The binder covered a surface of a bacterial polymerase nucleotidyl transferase domain-containing protein where a strand bearing charged side chains lies beside a largely hydrophobic stretch of helix and loop.

Target sequence: MDIEIYLKEAVRRIIEKFNPEKIILFGSYAYGQPTADSDMDLMVIMNTEEKPHKRAVPLRKALKGIGIPKDIIVKTPEEFDRFKNIVGTVIYPAAHKGKVLYERR

Starting design, an 87-residue minibinder: SSEIQALLKKLLKKHAAFSQNLIDRLKNEYGMPDDSDGVKELRREFKAARDYLEKVAAQTDDPDELRQQHENNLKALQMLFEIAVAN

Computed backbone of the complex, before any changes:
């Protein structure tokens, strides 16, 4: 499936509402073999005061209506930097093989 | 080798037990049900760590290398758990 139009809209909404530092496409659409059931996996790097288990809630709300399954993970810049070189974590392949969709200047 | 595969099987059982203990703690101590983002994200980390241990097992004949990676995985998972429950 070509997900480019869905990615562009998701990125636009996330930038507008949350002013993230970085947005990375990871998972099967970035470095795997996506299927019809695959999620558009987005890692959003942003400062947040929310507890980790609540961070993605407002992002999922903002992305409601985009017609593709989505999975959103929010990490702070400090968490991203801490784990980007630790093999065996979710962040590691996202940092090394992920597609950077947006990075703040 | 058959020695590495037998060791991998034992380590994967320990990995599963460690992982289940952390999930139980998220639920019982921090009120995070199975369908919460906290539990879902940590389960993704368990899978990533398990997959990497299997990758190492496929690439080495040295049981100590495999044991060391297992220990490194558990340390990373503990750190990720502590971040998930931080106030």
């Amino acid at each position: 499936m070509d997900i480019e139009i869905y990615l562009k809209e998701a990125v636009r909404r996330i930038i507008e509402k949350f002013n993230p530092e970085k947005i990375i496409l990871f998972g099967s659409y970035a470095y795997g073999q996506p299927t019809a059931d695959s999620d558009m996996d987005l890692m959003v790097i942003m400062n947040t005061e929310e507890k980790p288990h609540k961070r993605a809630v407002p992002l999922r709300k903002a992305l409601k209506g985009i017609g593709i399954p989505k999975d959103i993970i929010v990490k702070t810049p400090e968490e991203f930097d801490r784990f980007k070189n630790i093999v065996g974590t979710v962040i590691y392949p996202a940092a090394h093989k992920g597609k950077v969709l947006y990075e703040r200047r | 080798s058959s020695e590495i595969q037998a060791l991998l099987k034992k380590l994967l059982k320990k990995h599963a037990a460690f992982s289940q203990n952390l999930i139980d703690r998220l639920k019982n101590e921090y009120g995070m049900p199975d369908d919460s983002d906290g539990v879902k994200e940590l389960r993704r980390e368990f899978k990533a760590a398990r997959d990497y241990l299997e990758k190492v097992a496929a690439q080495t004949d040295d049981p100590d290398e495999l044991r060391q990676q297992h220990e490194n995985n558990l340390k990373a998972l503990q750190m990720l758990f502590e971040i998930a429950v931080a106030n």

The binder's second helix formed salt bridges with target R60, D71 and K75 and lay along target V87 to V90, while its third helix rested against target F83. All structures here were predicted, and every outcome came from scoring their interfaces rather than from measurement. Each mutant was built on, and compared with, the best design so far, called the incumbent.

## Mutant 1: E41D

E41D gave a large predicted loss. Binder E41, in the second helix, had formed a salt bridge with target K75, and the mutant could not be placed reliably on the target. Aspartate keeps the charge but is one carbon shorter, so reach probably mattered.

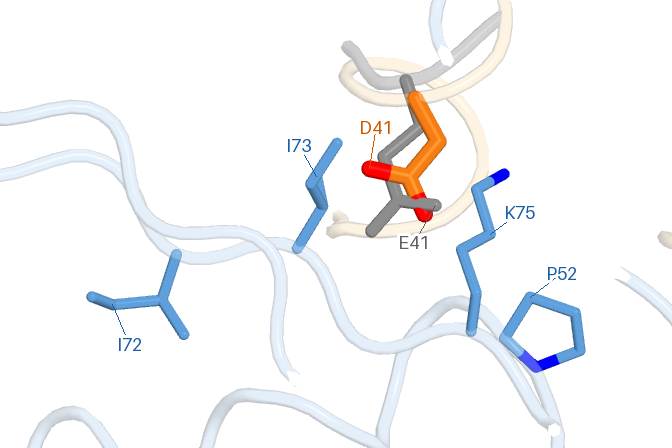
E41D near target P52, I72, I73 and K75, with the old side chain in gray, the new one in orange and target residues in blue. The close-ups each come from a single predicted structure, whose polar contacts are dashed; the text goes by what most predictions agree on, which may be fewer bonds.

## Mutant 2: I83G

I83G made a far poorer predicted binder. The third-helix isoleucine had leaned against target F83, and without it no dependable complex emerged. Glycine removes the hydrophobic side chain and tends to loosen helices, and either effect could have contributed.

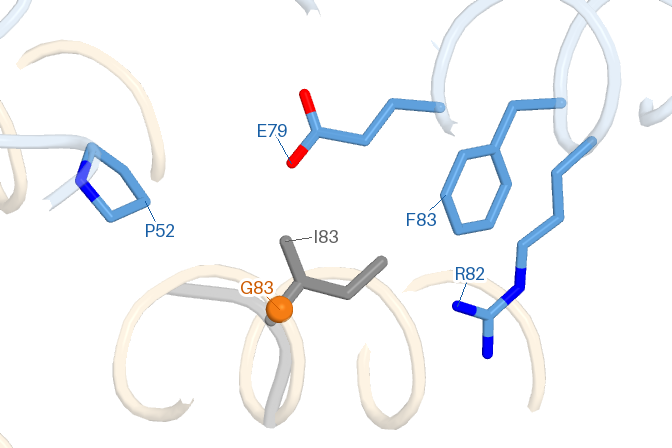
I83G with target P52, E79, R82 and F83.

## Mutant 3: S2K, I83V and A84L

Together, S2K, I83V and A84L were superior by the score, and all were carried forward. Binder V83 kept the contact with target F83 and added one with E79, suggesting that a smaller branched side chain sufficed. Binder L84 grazed target P52 and H53, where alanine had grazed only P52. Position 2, in the first helix, made no lasting contact in either form, and binder E45 lost its packing against target T89. No single replacement could be credited.

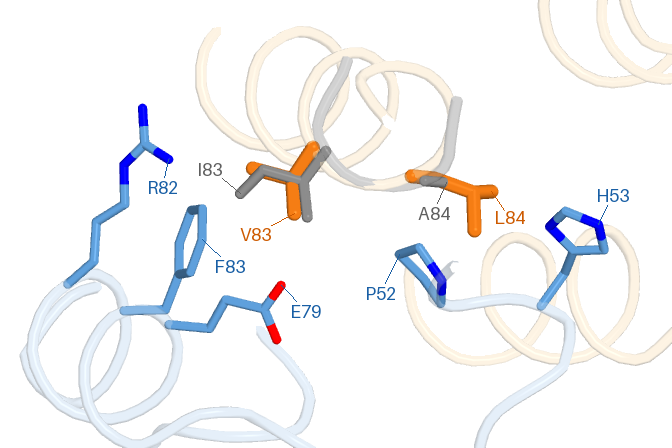
I83V and A84L with target P52, H53, E79, R82 and F83.

## Mutant 4: K55E

K55E was predicted to diminish binding sharply. Binder K55, in the second helix, had no persistent target partner, so the contacts did not explain why the mutant lacked a reliable placement. Reversing the charge may have disturbed the binder's own electrostatics.

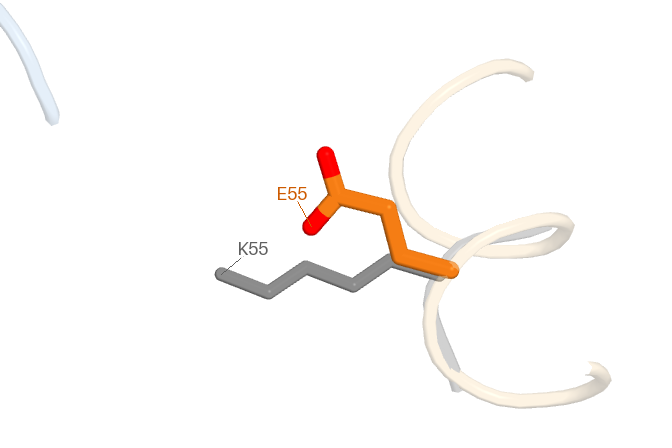
K55E laid onto the earlier design's pose, with no target residue close enough to draw.

## Mutant 5: A76V

A76V brought a predicted gain and joined the incumbent. The third-helix alanine had only brushed target I86 and T89, whereas valine packed against I86. Its extra methyl groups plausibly filled space beside this hydrophobic loop residue, outweighing the lost contact between binder V83 and target E79.

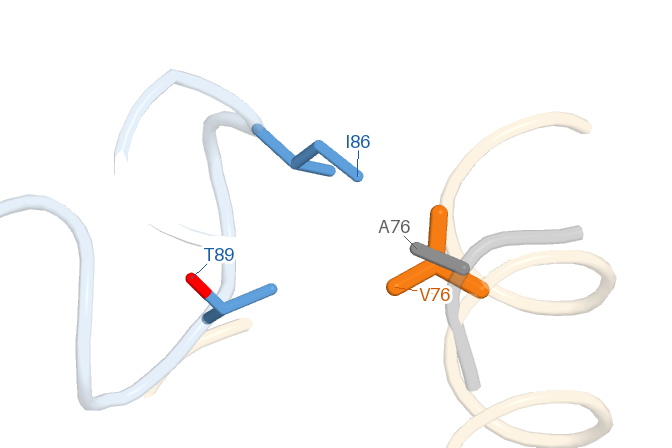
A76V beside target I86 and T89.

## Mutant 6: R44V, V76Q and N87W

The combination of R44V, V76Q and N87W was far inferior by the score, and its binding mode was uncertain. Binder R44 had paired with target D71 and lain against I73, and valine cannot form that salt bridge. Glutamine put a polar group where binder V76 had met target I86, and tryptophan added bulk at the binder's end, near target K51. Any of these could have been responsible.

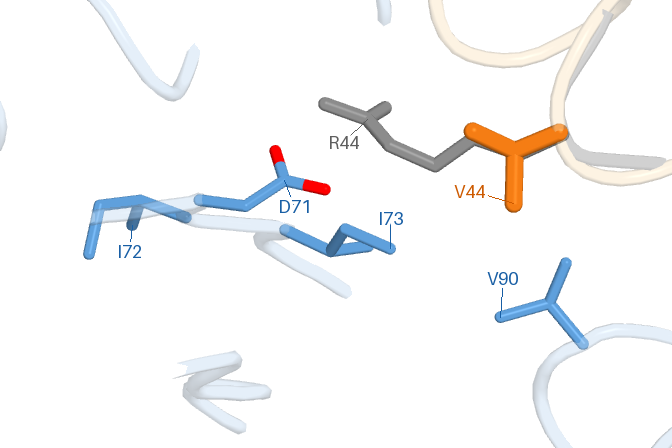
R44V laid onto the earlier design's pose, with target D71, I72, I73 and V90.

## Mutant 7: E41R

A large predicted loss followed E41R. A positive side chain replaced the acidic partner of target K75, and no convincing complex formed. Since aspartate had also fared badly, the position seemed to need both the charge and the length of glutamate.

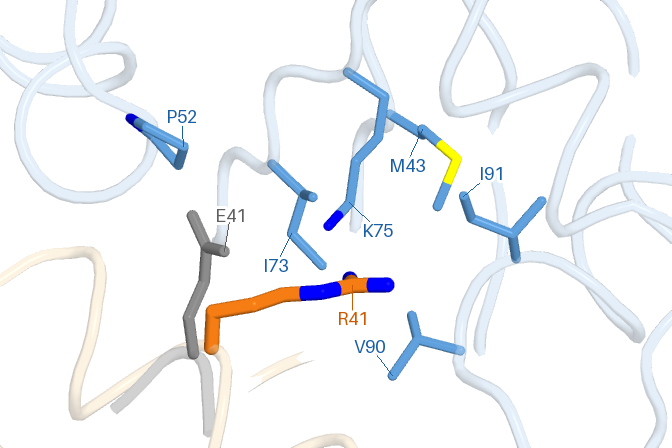
E41R laid onto the earlier design's pose, with target M43, P52, I73, K75, V90 and I91.

## Mutant 8: Q69M, L80F and N87T

With Q69M, L80F and N87T, the design was a much poorer predicted binder. Binder L80 had packed against target F83, but phenylalanine merely skimmed target K75. Binder M69 lost glutamine's faint touch on target V87, while binder T87 sat more closely against target K51. Losing the leucine contact was a plausible cause, though it was not tested alone.

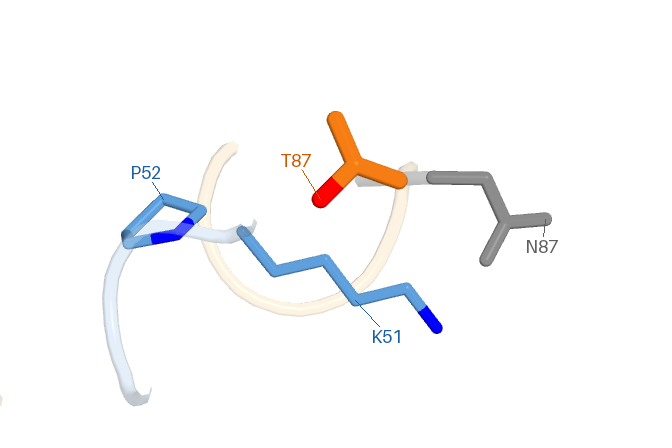
N87T with target K51 and P52.

## Mutant 9: M32L, Q69M and A86W

M32L, Q69M and A86W were together predicted to diminish binding greatly. Binder L32, in a loop, preserved methionine's contact with target H53, binder M69 now packed against target V87, and binder position 86 still had no regular partner. These contacts did not account for the loss.

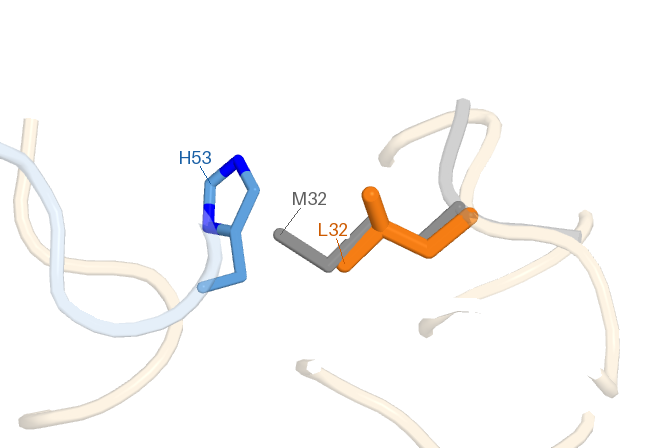
M32L beside target H53.

## Mutant 10: S36D

By the score, S36D was far inferior. The loop serine had made no lasting contact, whereas aspartate settled against target H53, and binder E45 regained target T89. The added contacts left the result unexplained, although a new negative charge beside binder D37 may have been costly.

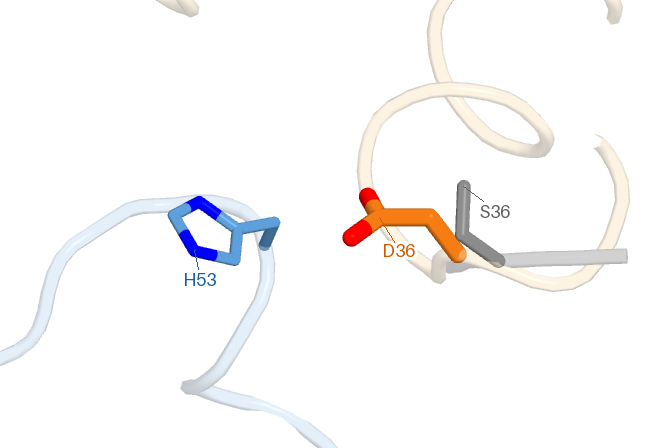
S36D beside target H53.

## Mutant 11: K40R

K40R left predicted binding about level and was not kept. The second-helix lysine had not engaged the target, and arginine brought its positive charge close to target R60, a pairing that offers no salt bridge.

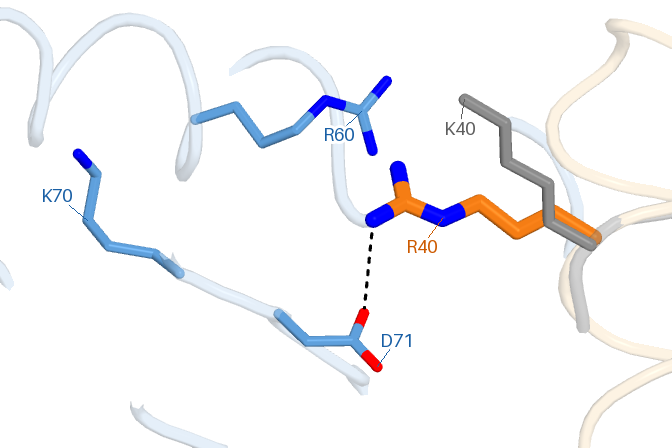
K40R with target R60, K70 and D71.

## Mutant 12: A49S, N73Q and V85T

A49S, N73Q and V85T were jointly predicted to boost binding, and this mutant became the incumbent. In the third helix, binder Q73 formed a hydrogen bond to the backbone of target V87, which the shorter asparagine had not made. Binder S49 retained alanine's backbone-to-backbone hydrogen bond with target G88, and binder position 85 remained without a stable contact. The new bond was the likeliest explanation, but the replacements arrived together.

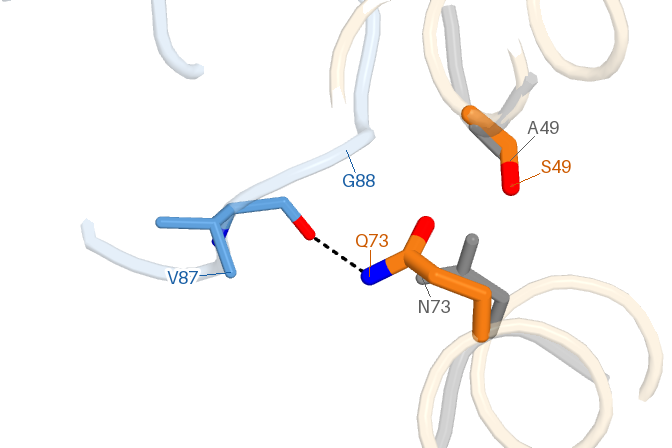
A49S and N73Q with target V87 and G88.

## Mutant 13: Q69A

The score was essentially unchanged by Q69A, so the incumbent stayed. In this background, neither side chain at this third-helix position held on to the target. Binder V83 and L84 picked up contacts with target E79 and P52, respectively, without evident benefit.

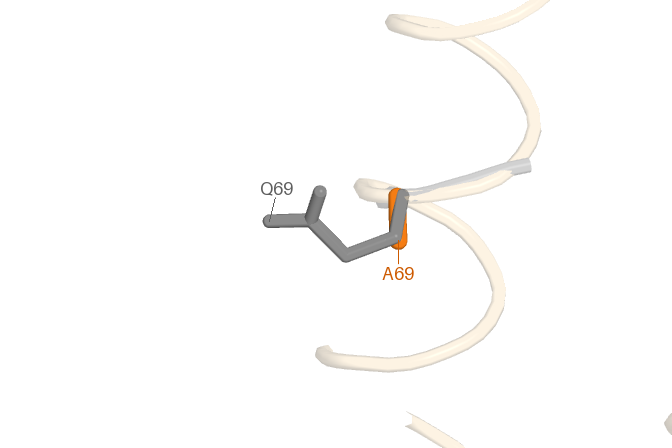
Q69A, with no target residue near enough to draw.

## Mutant 14: M32R, R44P and N87D

M32R, R44P and N87D produced a large predicted loss, with no trustworthy placement. In the incumbent, binder M32 had packed against target H53, binder R44 had engaged target D71 and I73, and binder N87 had made a backbone hydrogen bond to target K51. Proline removes the salt bridge and probably disrupted the second helix, but its share could not be separated from the two charge changes in the loops.

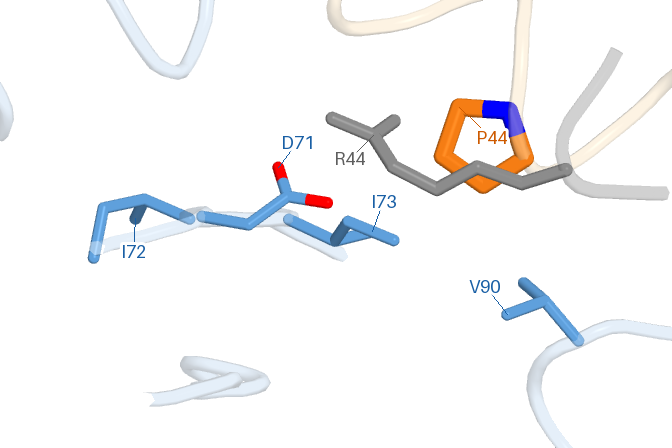
R44P with target D71, I72, I73 and V90.

## Mutant 15: K40R

Repeated on the newer incumbent, K40R again scored about the same and was left out. Binder R40 once more approached the like charge of target R60, where lysine had made no lasting contact.

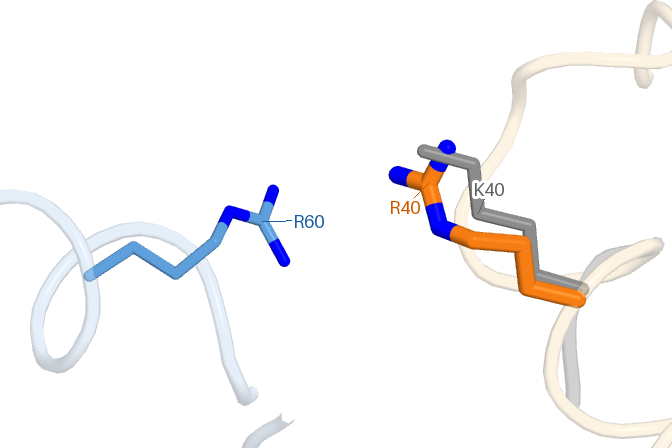
K40R near target R60.

## Mutant 16: G38S, E45D and L80P

G38S, E45D and L80P yielded a poorer predicted binder. Binder D45 kept glutamate's packing and hydrogen bond to the backbone of target V90, and binder S38 brushed target P52 as well as H53. Binder P80, however, scarcely reached target F83 and may have distorted the third helix.

The wider interface also shifted. Binder M32, A48 and S49 lost their respective contacts with target H53, V90 and G88, while binder E41 gained target I73 and binder R44 gained target F26 and a salt bridge to target D41. The new contacts apparently did not compensate.

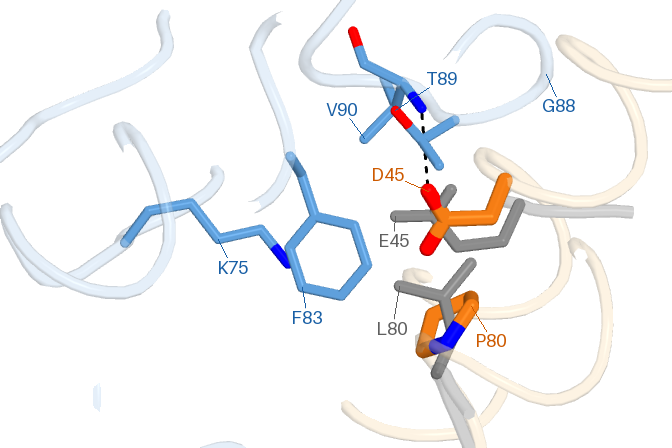
E45D and L80P with target K75, F83, G88, T89 and V90.

## Mutant 17: Q73A

Q73A was far inferior by the score. Alanine cannot make glutamine's hydrogen bond to the backbone of target V87, and the complex was no longer predicted with confidence. This supported a real role for binder Q73, although earlier designs had managed with asparagine and no such bond, so the bond alone may not explain the size of the loss.

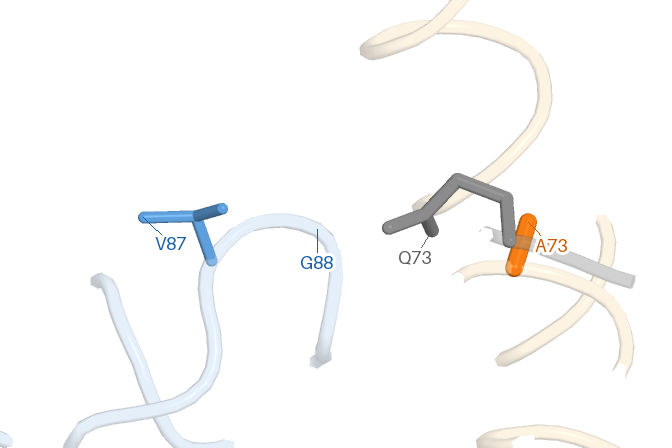
Q73A with target V87 and G88.

## Mutant 18: E45N, Q73N and V76A

E45N, Q73N and V76A were predicted to diminish binding severely. Binder N45 preserved both interactions with target V90, but binder N73 only skimmed target V87, and binder A76 only grazed target F83, I86 and T89. Binder A48 lost target V90, while binder M79 and V83 gained target I86 and E79, respectively. Undoing two earlier replacements probably loosened the hold on the target loop, though E45N could also have contributed.

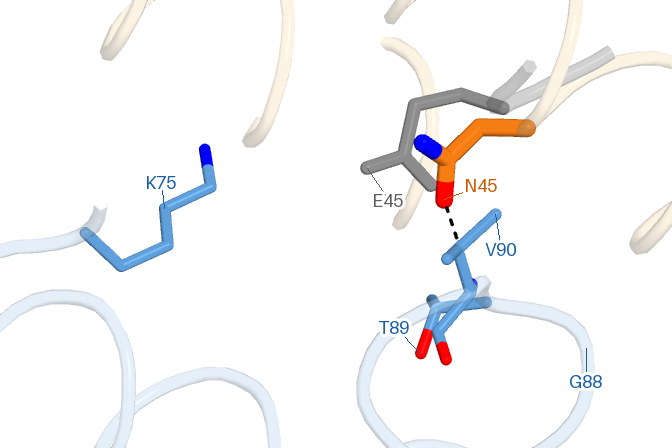
E45N with target K75, G88, T89 and V90.

## The final design

Mutant 12 was the best overall and a far better predicted binder than the start. It carried S2K, A49S, N73Q, A76V, I83V, A84L and V85T, and its interface was modelled with confidence.

Final sequence: SKEIQALLKKLLKKHAAFSQNLIDRLKNEYGMPDDSDGVKELRREFKASRDYLEKVAAQTDDPDELRQQHENQLKVLQMLFEVLTAN

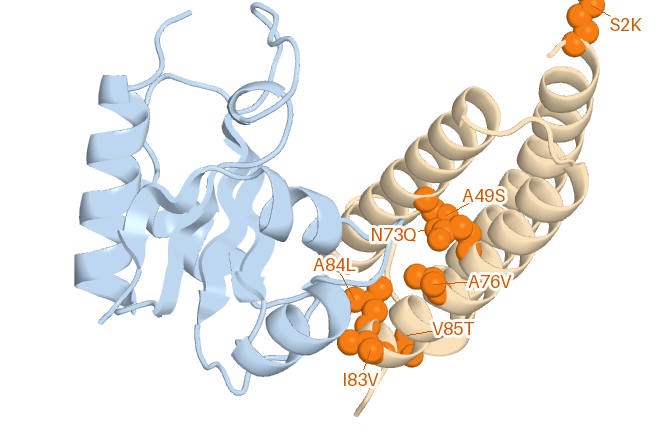
The final complex, with the target in pale blue, the binder in pale orange and side chains that differ from the start as orange spheres.

## What the predictions favored

Along the binder's second helix, the predictions favored complementary charges: D37 facing target R60, E41 facing target K75 and R44 facing target D71. Only E41 was tested alone, and it tolerated neither shortening nor charge reversal. Farther along, binder E45, A48, S49 and Y52 held target V87 to V90 through packing and hydrogen bonds to its backbone, while binder M32 and N87 met target H53 and K51 from loops.

On the third helix, the preferred side chains were a glutamine at 73 to reach the backbone of target V87, a valine at 76 against target I86, and the hydrophobic M79, L80 and V83 around target F83. The predictions argued against glycine at binder position 83, alanine at 73 and the acidic replacements S36D and K55E. Prolines within the interface helices and an aromatic ring at binder position 80 also looked unfavorable, though they were seen only alongside other replacements.